# Designing a nanobody against antitermination protein Q

The target is a putative antitermination protein Q from Escherichia coli, or possibly one domain of it. Its site combines a helix near the N-terminus, a central stretch and a loop near the C-terminus.

Target sequence: MRDIQMVLERWGAWAASGNTGVDYSPIAAGFKGLLPSTAKPRPACSDDDGLIIENCLTRLKKKKPDEYSLLVAHYLLRISKRQIARTRKKSEKAIRIEMQIAEGFIDGCLSMLGVRLEMDDWLPKKVKND

Starting nanobody sequence: QVQLVESGGGLVQAGGSLRLSCAASGRTSNIKNMGWFRQAPGKEREFVAVVEVRTGGTDYAHSVKGRFTISRDNAKNTVYLQMNSLKPEDTAVYYCAVRVLESSGYYTSYWGQGTQVTVSS

Predicted complex (target, then binder):
Amino acid sequence: MRDIQMVLERWGAWAASGNTGVDYSPIAAGFKGLLPSTAKPRPACSDDDGLIIENCLTRLKKKKPDEYSLLVAHYLLRISKRQIARTRKKSEKAIRIEMQIAEGFIDGCLSMLGVRLEMDDWLPKKVKND
Amino acid sequence: QVQLVESGGGLVQAGGSLRLSCAASGRTSNIKNMGWFRQAPGKEREFVAVVEVRTGGTDYAHSVKGRFTISRDNAKNTVYLQMNSLKPEDTAVYYCAVRVLESSGYYTSYWGQGTQVTVSS
Repeated sequence: MRDIQMVLERWGAWAASGNTGVDYSPIAAGFKGLLPSTAKPRPACSDDDGLIIENCLTRLKKKKPDEYSLLVAHYLLRISKRQIARTRKKSEKAIRIEMQIAEGFIDGCLSMLGVRLEMDDWLPKKVKND
Repeated sequence: QVQLVESGGGLVQAGGSLRLSCAASGRTSNIKNMGWFRQAPGKEREFVAVVEVRTGGTDYAHSVKGRFTISRDNAKNTVYLQMNSLKPEDTAVYYCAVRVLESSGYYTSYWGQGTQVTVSS
């Protein structure tokens, strides 16, 4: 069982290093003054995994641009869900639900592609009660 | 080619501590991550901890977070796992592993032979 949150954490670290060719500055401008300056480093994914995840994110951007922006804000720019809620003038609960929808979209894309990510063996596993 | 040698395993009582070491040798210049995995009898090998060489970024399995700390010594190509508050459930063979970016552009994982950790109740 893949932990999509950890996948997106690894993507965010990779994307923040400038490897993507995507300009995130329009989204970053919406959170100017809120960007953390002392966030601890996280392991990045490989270039191959990063490109796969970017392809899925491009699909999300076309269908649900607001949800795409949430993933970039939280996982790449490292802005808390609480701060996103404040900026968007929404409840934290609403942002958590929208984030889960966005995460589910990416997880669904990866599942449809049938892709095993190079990172998969190197991720914490999500624990679930069944 | 990377060779990995683990050490520091042994028998310890629950609540105790151990420190594992792993020295990497050979073609070590393209090691991107160093990490620890474990395998208990009858179970699949599972991720424990990772450190990214370039940034020092770390991550941990949920079951060990707060109790285990991964660290490394750049000068010696050595990675450590400090294991505190050990539980019988931590009993396993612990493997050192590295991820290397090959000239082909693909990542390859190299594995040590493992060191036994036994936690008695």

All structures and binding effects here are model predictions, not experimental findings. Numbering is sequential along each chain and follows no antibody scheme.

The site runs over target Asp3, Met6, Glu9 and Arg10, the Pro41 to Asp48 stretch, and Glu118 to Pro124. Substitutions are always in the binder, mostly in its variable loops, CDR1 to CDR3. Each candidate is built on and compared with the working design, the best so far.

## CDR2 and CDR3

What do serine in place of Thr58 and glutamine in place of Asp59 do in CDR2?

Prediction: The candidate ranks far better and becomes the working design. Asp59 forms a salt bridge with target Arg10. Gln59 trades it for hydrogen bonds to target Glu9, Arg10 and the Met6 backbone, and still rests on target Pro43. A neutral amide, both donor and acceptor, plausibly suits this mix of charges. Position 58 stays peripheral, and its share is unknown.

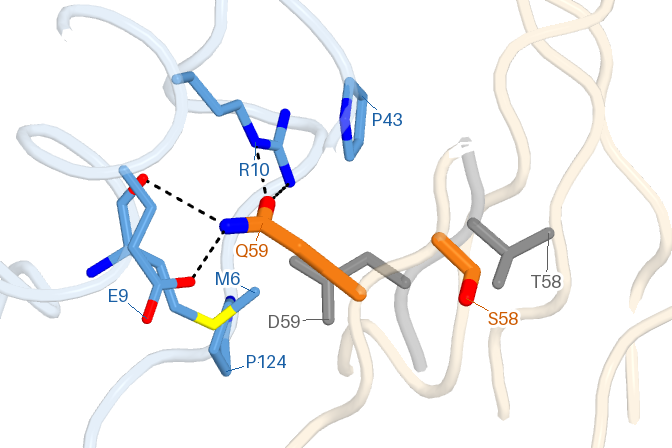
Ser58 and Gln59 near target Met6, Glu9, Arg10 and Pro43, with old side chains gray, new ones orange and target residues blue. Throughout, dashed lines are the polar contacts of just the one model drawn; the text counts only contacts that most of the models share.

What about tryptophan in place of Glu52 in CDR2, with isoleucine in place of Val98 in CDR3?

Prediction: The pair is strongly harmful, and no reliable pose emerges. Glu52 lies against target Pro43 and hydrogen-bonds to the target Ala44 backbone, an arrangement a bulky indole may not fit. Val98 only grazes target Trp122.

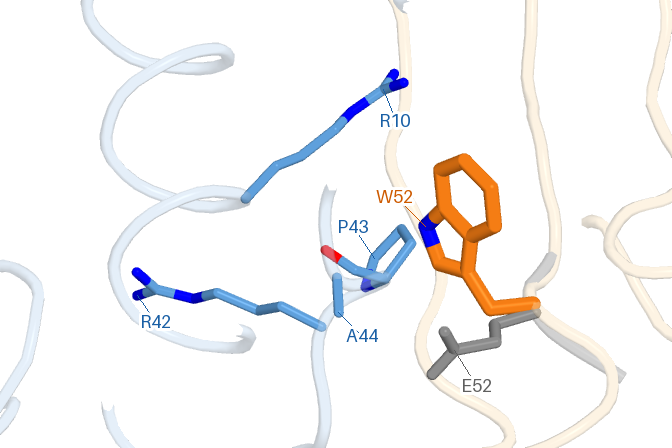
Tryptophan in place of Glu52, laid onto the earlier pose near target Pro43 and Ala44.

How does CDR3 fare with glutamine in place of Tyr107 and threonine in place of Ser109?

Prediction: It ranks worse. The Tyr107 ring packs against target Ser46 and Glu118, which glutamine hardly reaches, and Thr109 loses the serine's hydrogen bond to target Trp122. Binder Asn33 gains contact with Trp122, apparently too little to compensate.

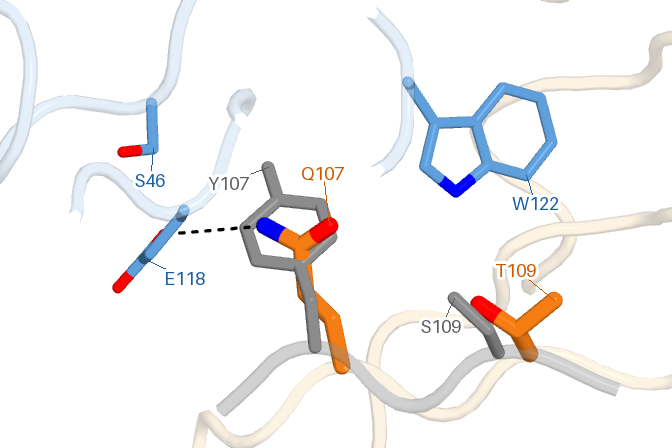
Gln107 and Thr109 with target Ser46, Glu118 and Trp122.

What follows from valine in place of Ser58 and isoleucine in place of Ala97, at the base of CDR3?

Prediction: A much weaker binder is expected, with no dependable pose. Ala97 sits against target Trp122, where a branched side chain may not fit. Ser58 only skims target Pro41 to Pro43, but its substitution could also contribute.

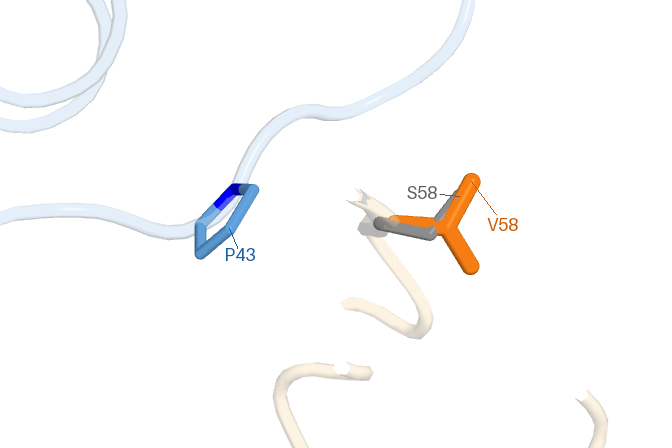
Valine in place of Ser58, laid onto the earlier pose near target Pro43.

What is the effect of valine in place of Gly57 in CDR2 and phenylalanine in place of Tyr107?

Prediction: The candidate is far inferior by the score and cannot be placed with confidence. Phenylalanine keeps the ring that meets target Ser46 and Glu118 but drops its hydroxyl. Gly57, close to target Pro41 to Pro43, may allow a backbone shape that valine resists.

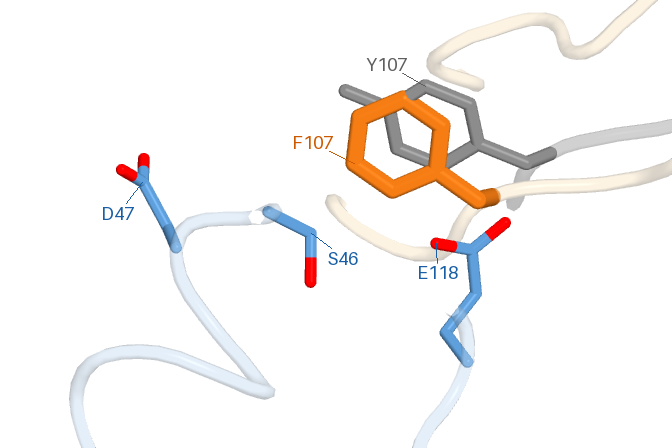
Phenylalanine in place of Tyr107 near target Ser46, Asp47 and Glu118.

How about tyrosine in place of Glu52 and aspartate in place of Gln59?

Prediction: This ranks far worse, and the pose is uncertain. The pair removes two side chains that hydrogen-bond in the working design, Glu52 at target Ala44 and Gln59 at the target's N-terminal helix. Either loss could matter.

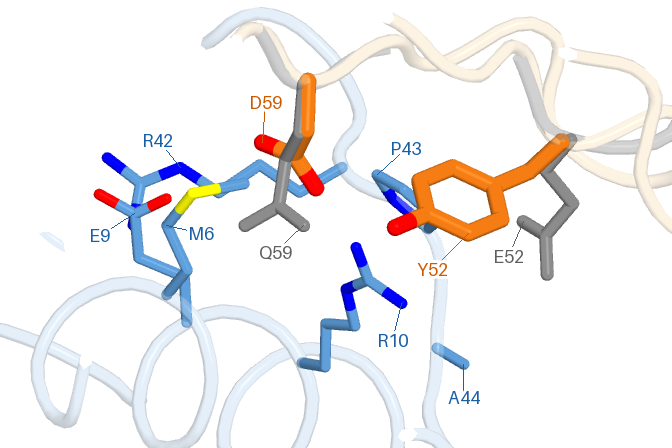
Tyr52 and Asp59, laid onto the earlier pose near target Glu9, Arg10, Pro43 and Ala44.

## CDR1 and CDR3

What happens with glutamate in place of Asn33 in CDR1 and serine in place of Tyr106 in CDR3?

Prediction: The pair is helpful, and both substitutions are carried forward. Asn33 only brushes target Pro43 and Trp122, whereas Glu33 forms a salt bridge with target Arg10, although binder Gln59 stops packing against that arginine. Position 106 has no stable target contact in either form, so the charge pairing is the likelier, though unproven, cause.

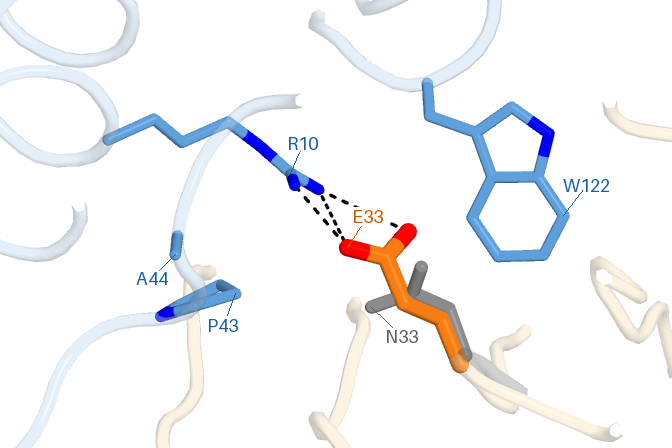
Glutamate in place of Asn33 with target Arg10, Pro43, Ala44 and Trp122.

What do serine in place of Gly105 and aspartate in place of Ser109 do in CDR3?

Prediction: The candidate is superior by the score and becomes the working design. Ser109 by now only grazes target Trp122, while Asp109 packs against it and hydrogen-bonds to it, as befits an acceptor beside an indole NH. Ser105 gains faint contact with target Asp48 and Glu118. In the binder's CDR1, Glu33 now meets Trp122 and Lys32 bonds to the target Ala44 backbone. These gains seem to outweigh two like-charge approaches, Asp109 to target Asp121 and Lys32 to target Arg10.

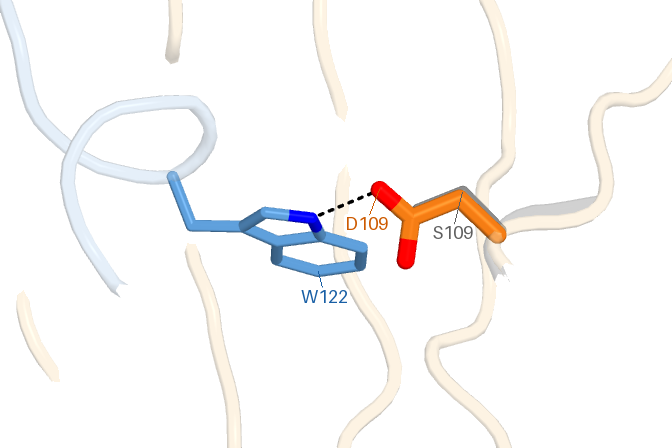
Aspartate in place of Ser109 beside target Trp122.

## Around target Pro43 and Trp122

How does CDR2 respond to arginine in place of Glu52 and asparagine in place of Gly57?

Prediction: Binding is expected to be much weaker, and no trustworthy pose is found. Arginine would put a long, positive side chain where Glu52 meets target Ala44, near target Arg10 and Arg42. Repulsion is possible, but so is a cost from losing the glycine.

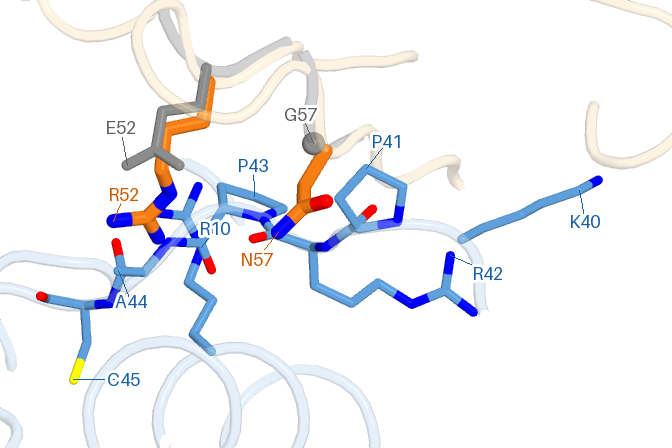
Arg52 and Asn57, laid onto the earlier pose near target Arg10 and Lys40 to Cys45.

What about tyrosine in place of Gly35 in CDR1, with isoleucine in place of Val98?

Prediction: The candidate ranks far worse. Tyr35 presses on target Trp122, which glycine hardly touches, but the pose shifts. Binder Glu33 and Phe47 lose Trp122, and binder Lys32 loses its bond to target Ala44. Position 98 remains marginal. The new ring may take up space the tryptophan needs.

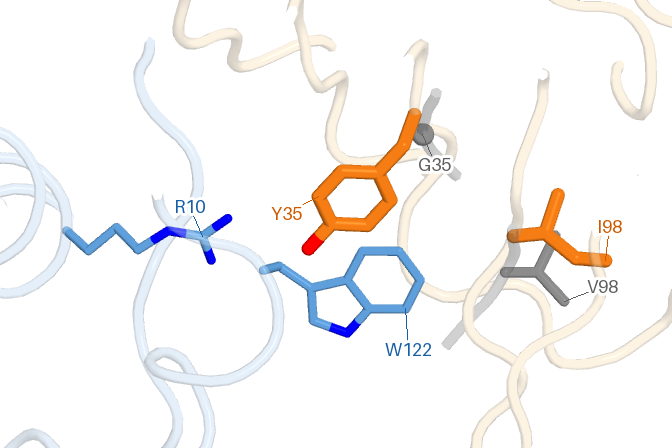
Tyr35 and Ile98 with target Arg10 and Trp122.

What comes of lysine in place of Val50 and tyrosine in place of Gly57, both in CDR2?

Prediction: The pair is very harmful. Lys50 keeps valine's contact with target Trp122 and bonds to the backbone of target Glu118 and Asp120, but nears the positive target Arg116. Tyr57 leans on target Arg10 and Pro43. The binder shifts, losing Lys32's bond to target Ala44 and Phe47's contact with target Met6. The new contacts apparently cost the original fit.

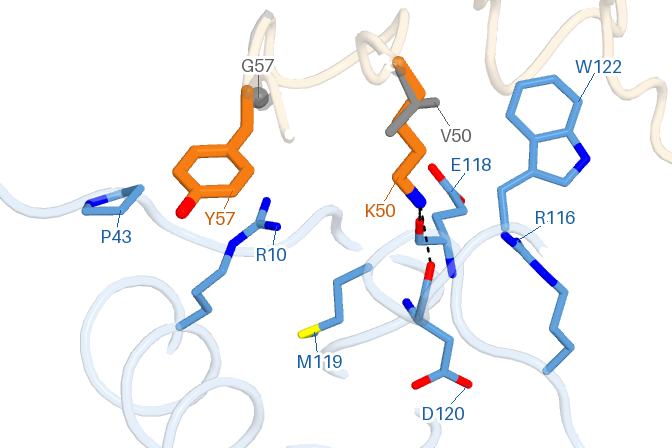
Lys50 and Tyr57 near target Arg10, Pro43, Arg116 and Trp122, with the old binder laid onto the new pose.

What do arginine in place of Gly56 in CDR2 and leucine in place of Ala97 do?

Prediction: The result is far inferior by the score, with no credible pose. Leucine, like isoleucine earlier, may crowd target Trp122 where alanine fits. Gly56 has only slight contact with target Pro41, yet an arginine there could disturb the loop.

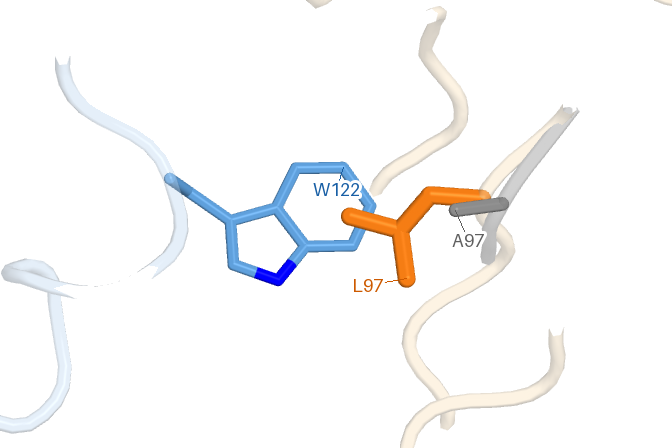
Leucine in place of Ala97, laid onto the earlier pose beside target Trp122.

How do leucine in place of Lys32 in CDR1 and tryptophan in place of Asp109 fare?

Prediction: They rank far worse and leave the pose unresolved. Both like-charge approaches would go, but so would the side chains that bond to target Ala44 and Trp122. Those bonds may matter more than the repulsion, or the tryptophan may be too large.

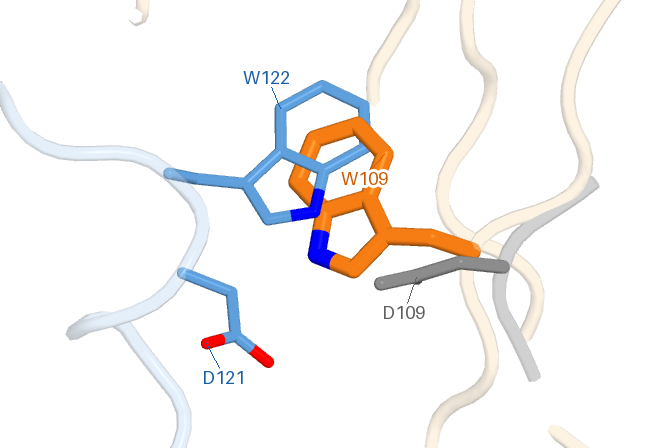
Tryptophan in place of Asp109, laid onto the earlier pose near target Asp121 and Trp122.

What is the effect of asparagine in place of Glu52 and lysine in place of Val98?

Prediction: A much weaker binder is expected. The shorter Asn52 still rests on target Pro43 but makes no bond to the target Ala44 backbone, and binder Lys32 loses its bond there too. Lys98, like valine, scarcely meets target Trp122, so contacts do not reveal its role.

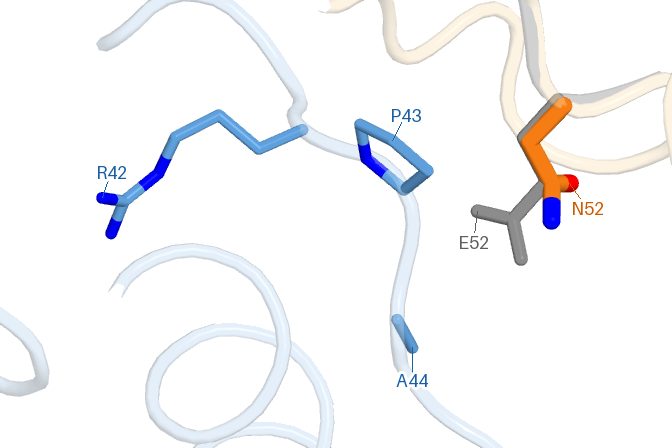
Asparagine in place of Glu52 with target Arg42, Pro43 and Ala44.

## Target Glu118 and the N-terminal helix

What about alanine in place of Val50 and histidine in place of Tyr107?

Prediction: The candidate ranks worse. Ala50 still contacts target Trp122, though with a smaller side chain, and His107 keeps target Glu118 but loses Ser46. Binder Gln59 regains packing on target Arg10, and binder Asp109 no longer sits close to target Asp121, yet the reduced coverage appears to dominate.

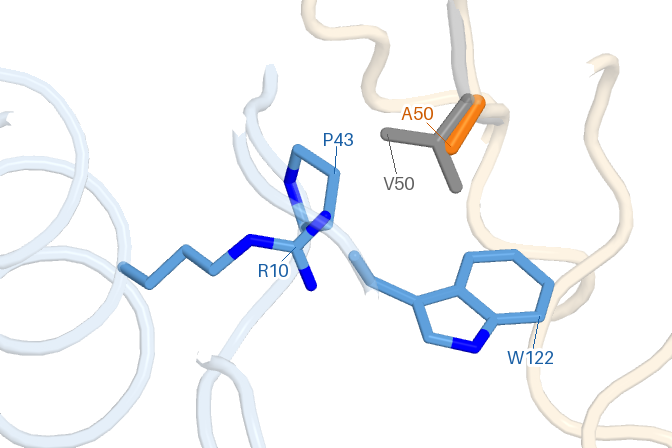
Alanine in place of Val50 with target Arg10, Pro43 and Trp122.

What happens with leucine in place of Glu33 and aspartate in place of Gln59?

Prediction: The pair is harmful. Leu33 keeps contact with target Trp122 but cannot form the salt bridge with target Arg10. Asp59 still meets target Met6 and Pro43, but loses glutamine's hydrogen bonds and brings a negative charge near target Glu9. Binder Lys32 and Phe47 also let go of target Ala44 and Met6, respectively.

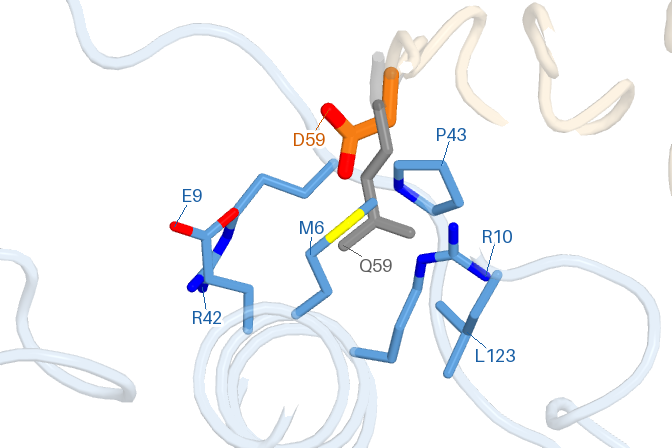
Aspartate in place of Gln59 with target Met6, Glu9, Arg10 and Pro43.

## The whole interface

The best design carries Glu33, Ser58, Gln59, Ser105, Ser106 and Asp109. It ranks far better than the start, and its interface is predicted with confidence.

Final sequence: QVQLVESGGGLVQAGGSLRLSCAASGRTSNIKEMGWFRQAPGKEREFVAVVEVRTGGSQYAHSVKGRFTISRDNAKNTVYLQMNSLKPEDTAVYYCAVRVLESSSSYTDYWGQGTQVTVSS

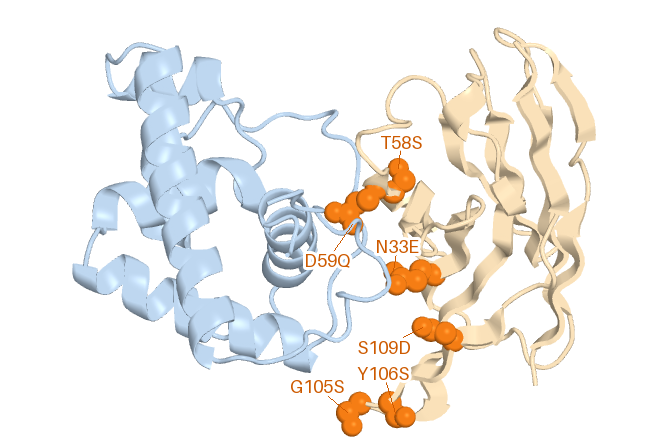
The final complex, with the target pale blue, the binder pale orange and side chains that differ from the start as orange spheres.

Because substitutions come in pairs, preferences at single positions are inferences. The predictions favor a close-fitting pocket for target Trp122, lined by binder Phe37, Phe47, Val50, Ala97 and Arg99, with Glu33 alongside and Asp109 as a hydrogen-bond partner. Binder positions 35 and 97 seem best kept small.

At the target's N-terminal helix, they favor an acid at binder position 33 for Arg10 and a neutral amide at 59 for Met6, Glu9 and Arg10. Along the central loop, binder Glu52 and Lys32 bond to the target Ala44 backbone, and Ser58 pairs backbone to backbone with target Pro41. A tyrosine at 107 covers target Ser46 and Glu118.

The predictions argue against added bulk around target Trp122, an acid beside target Glu9, and replacing binder Glu52, Val98 or the glycines at 56 and 57. New contacts look worthwhile when they leave the existing pose and backbone hydrogen bonds intact.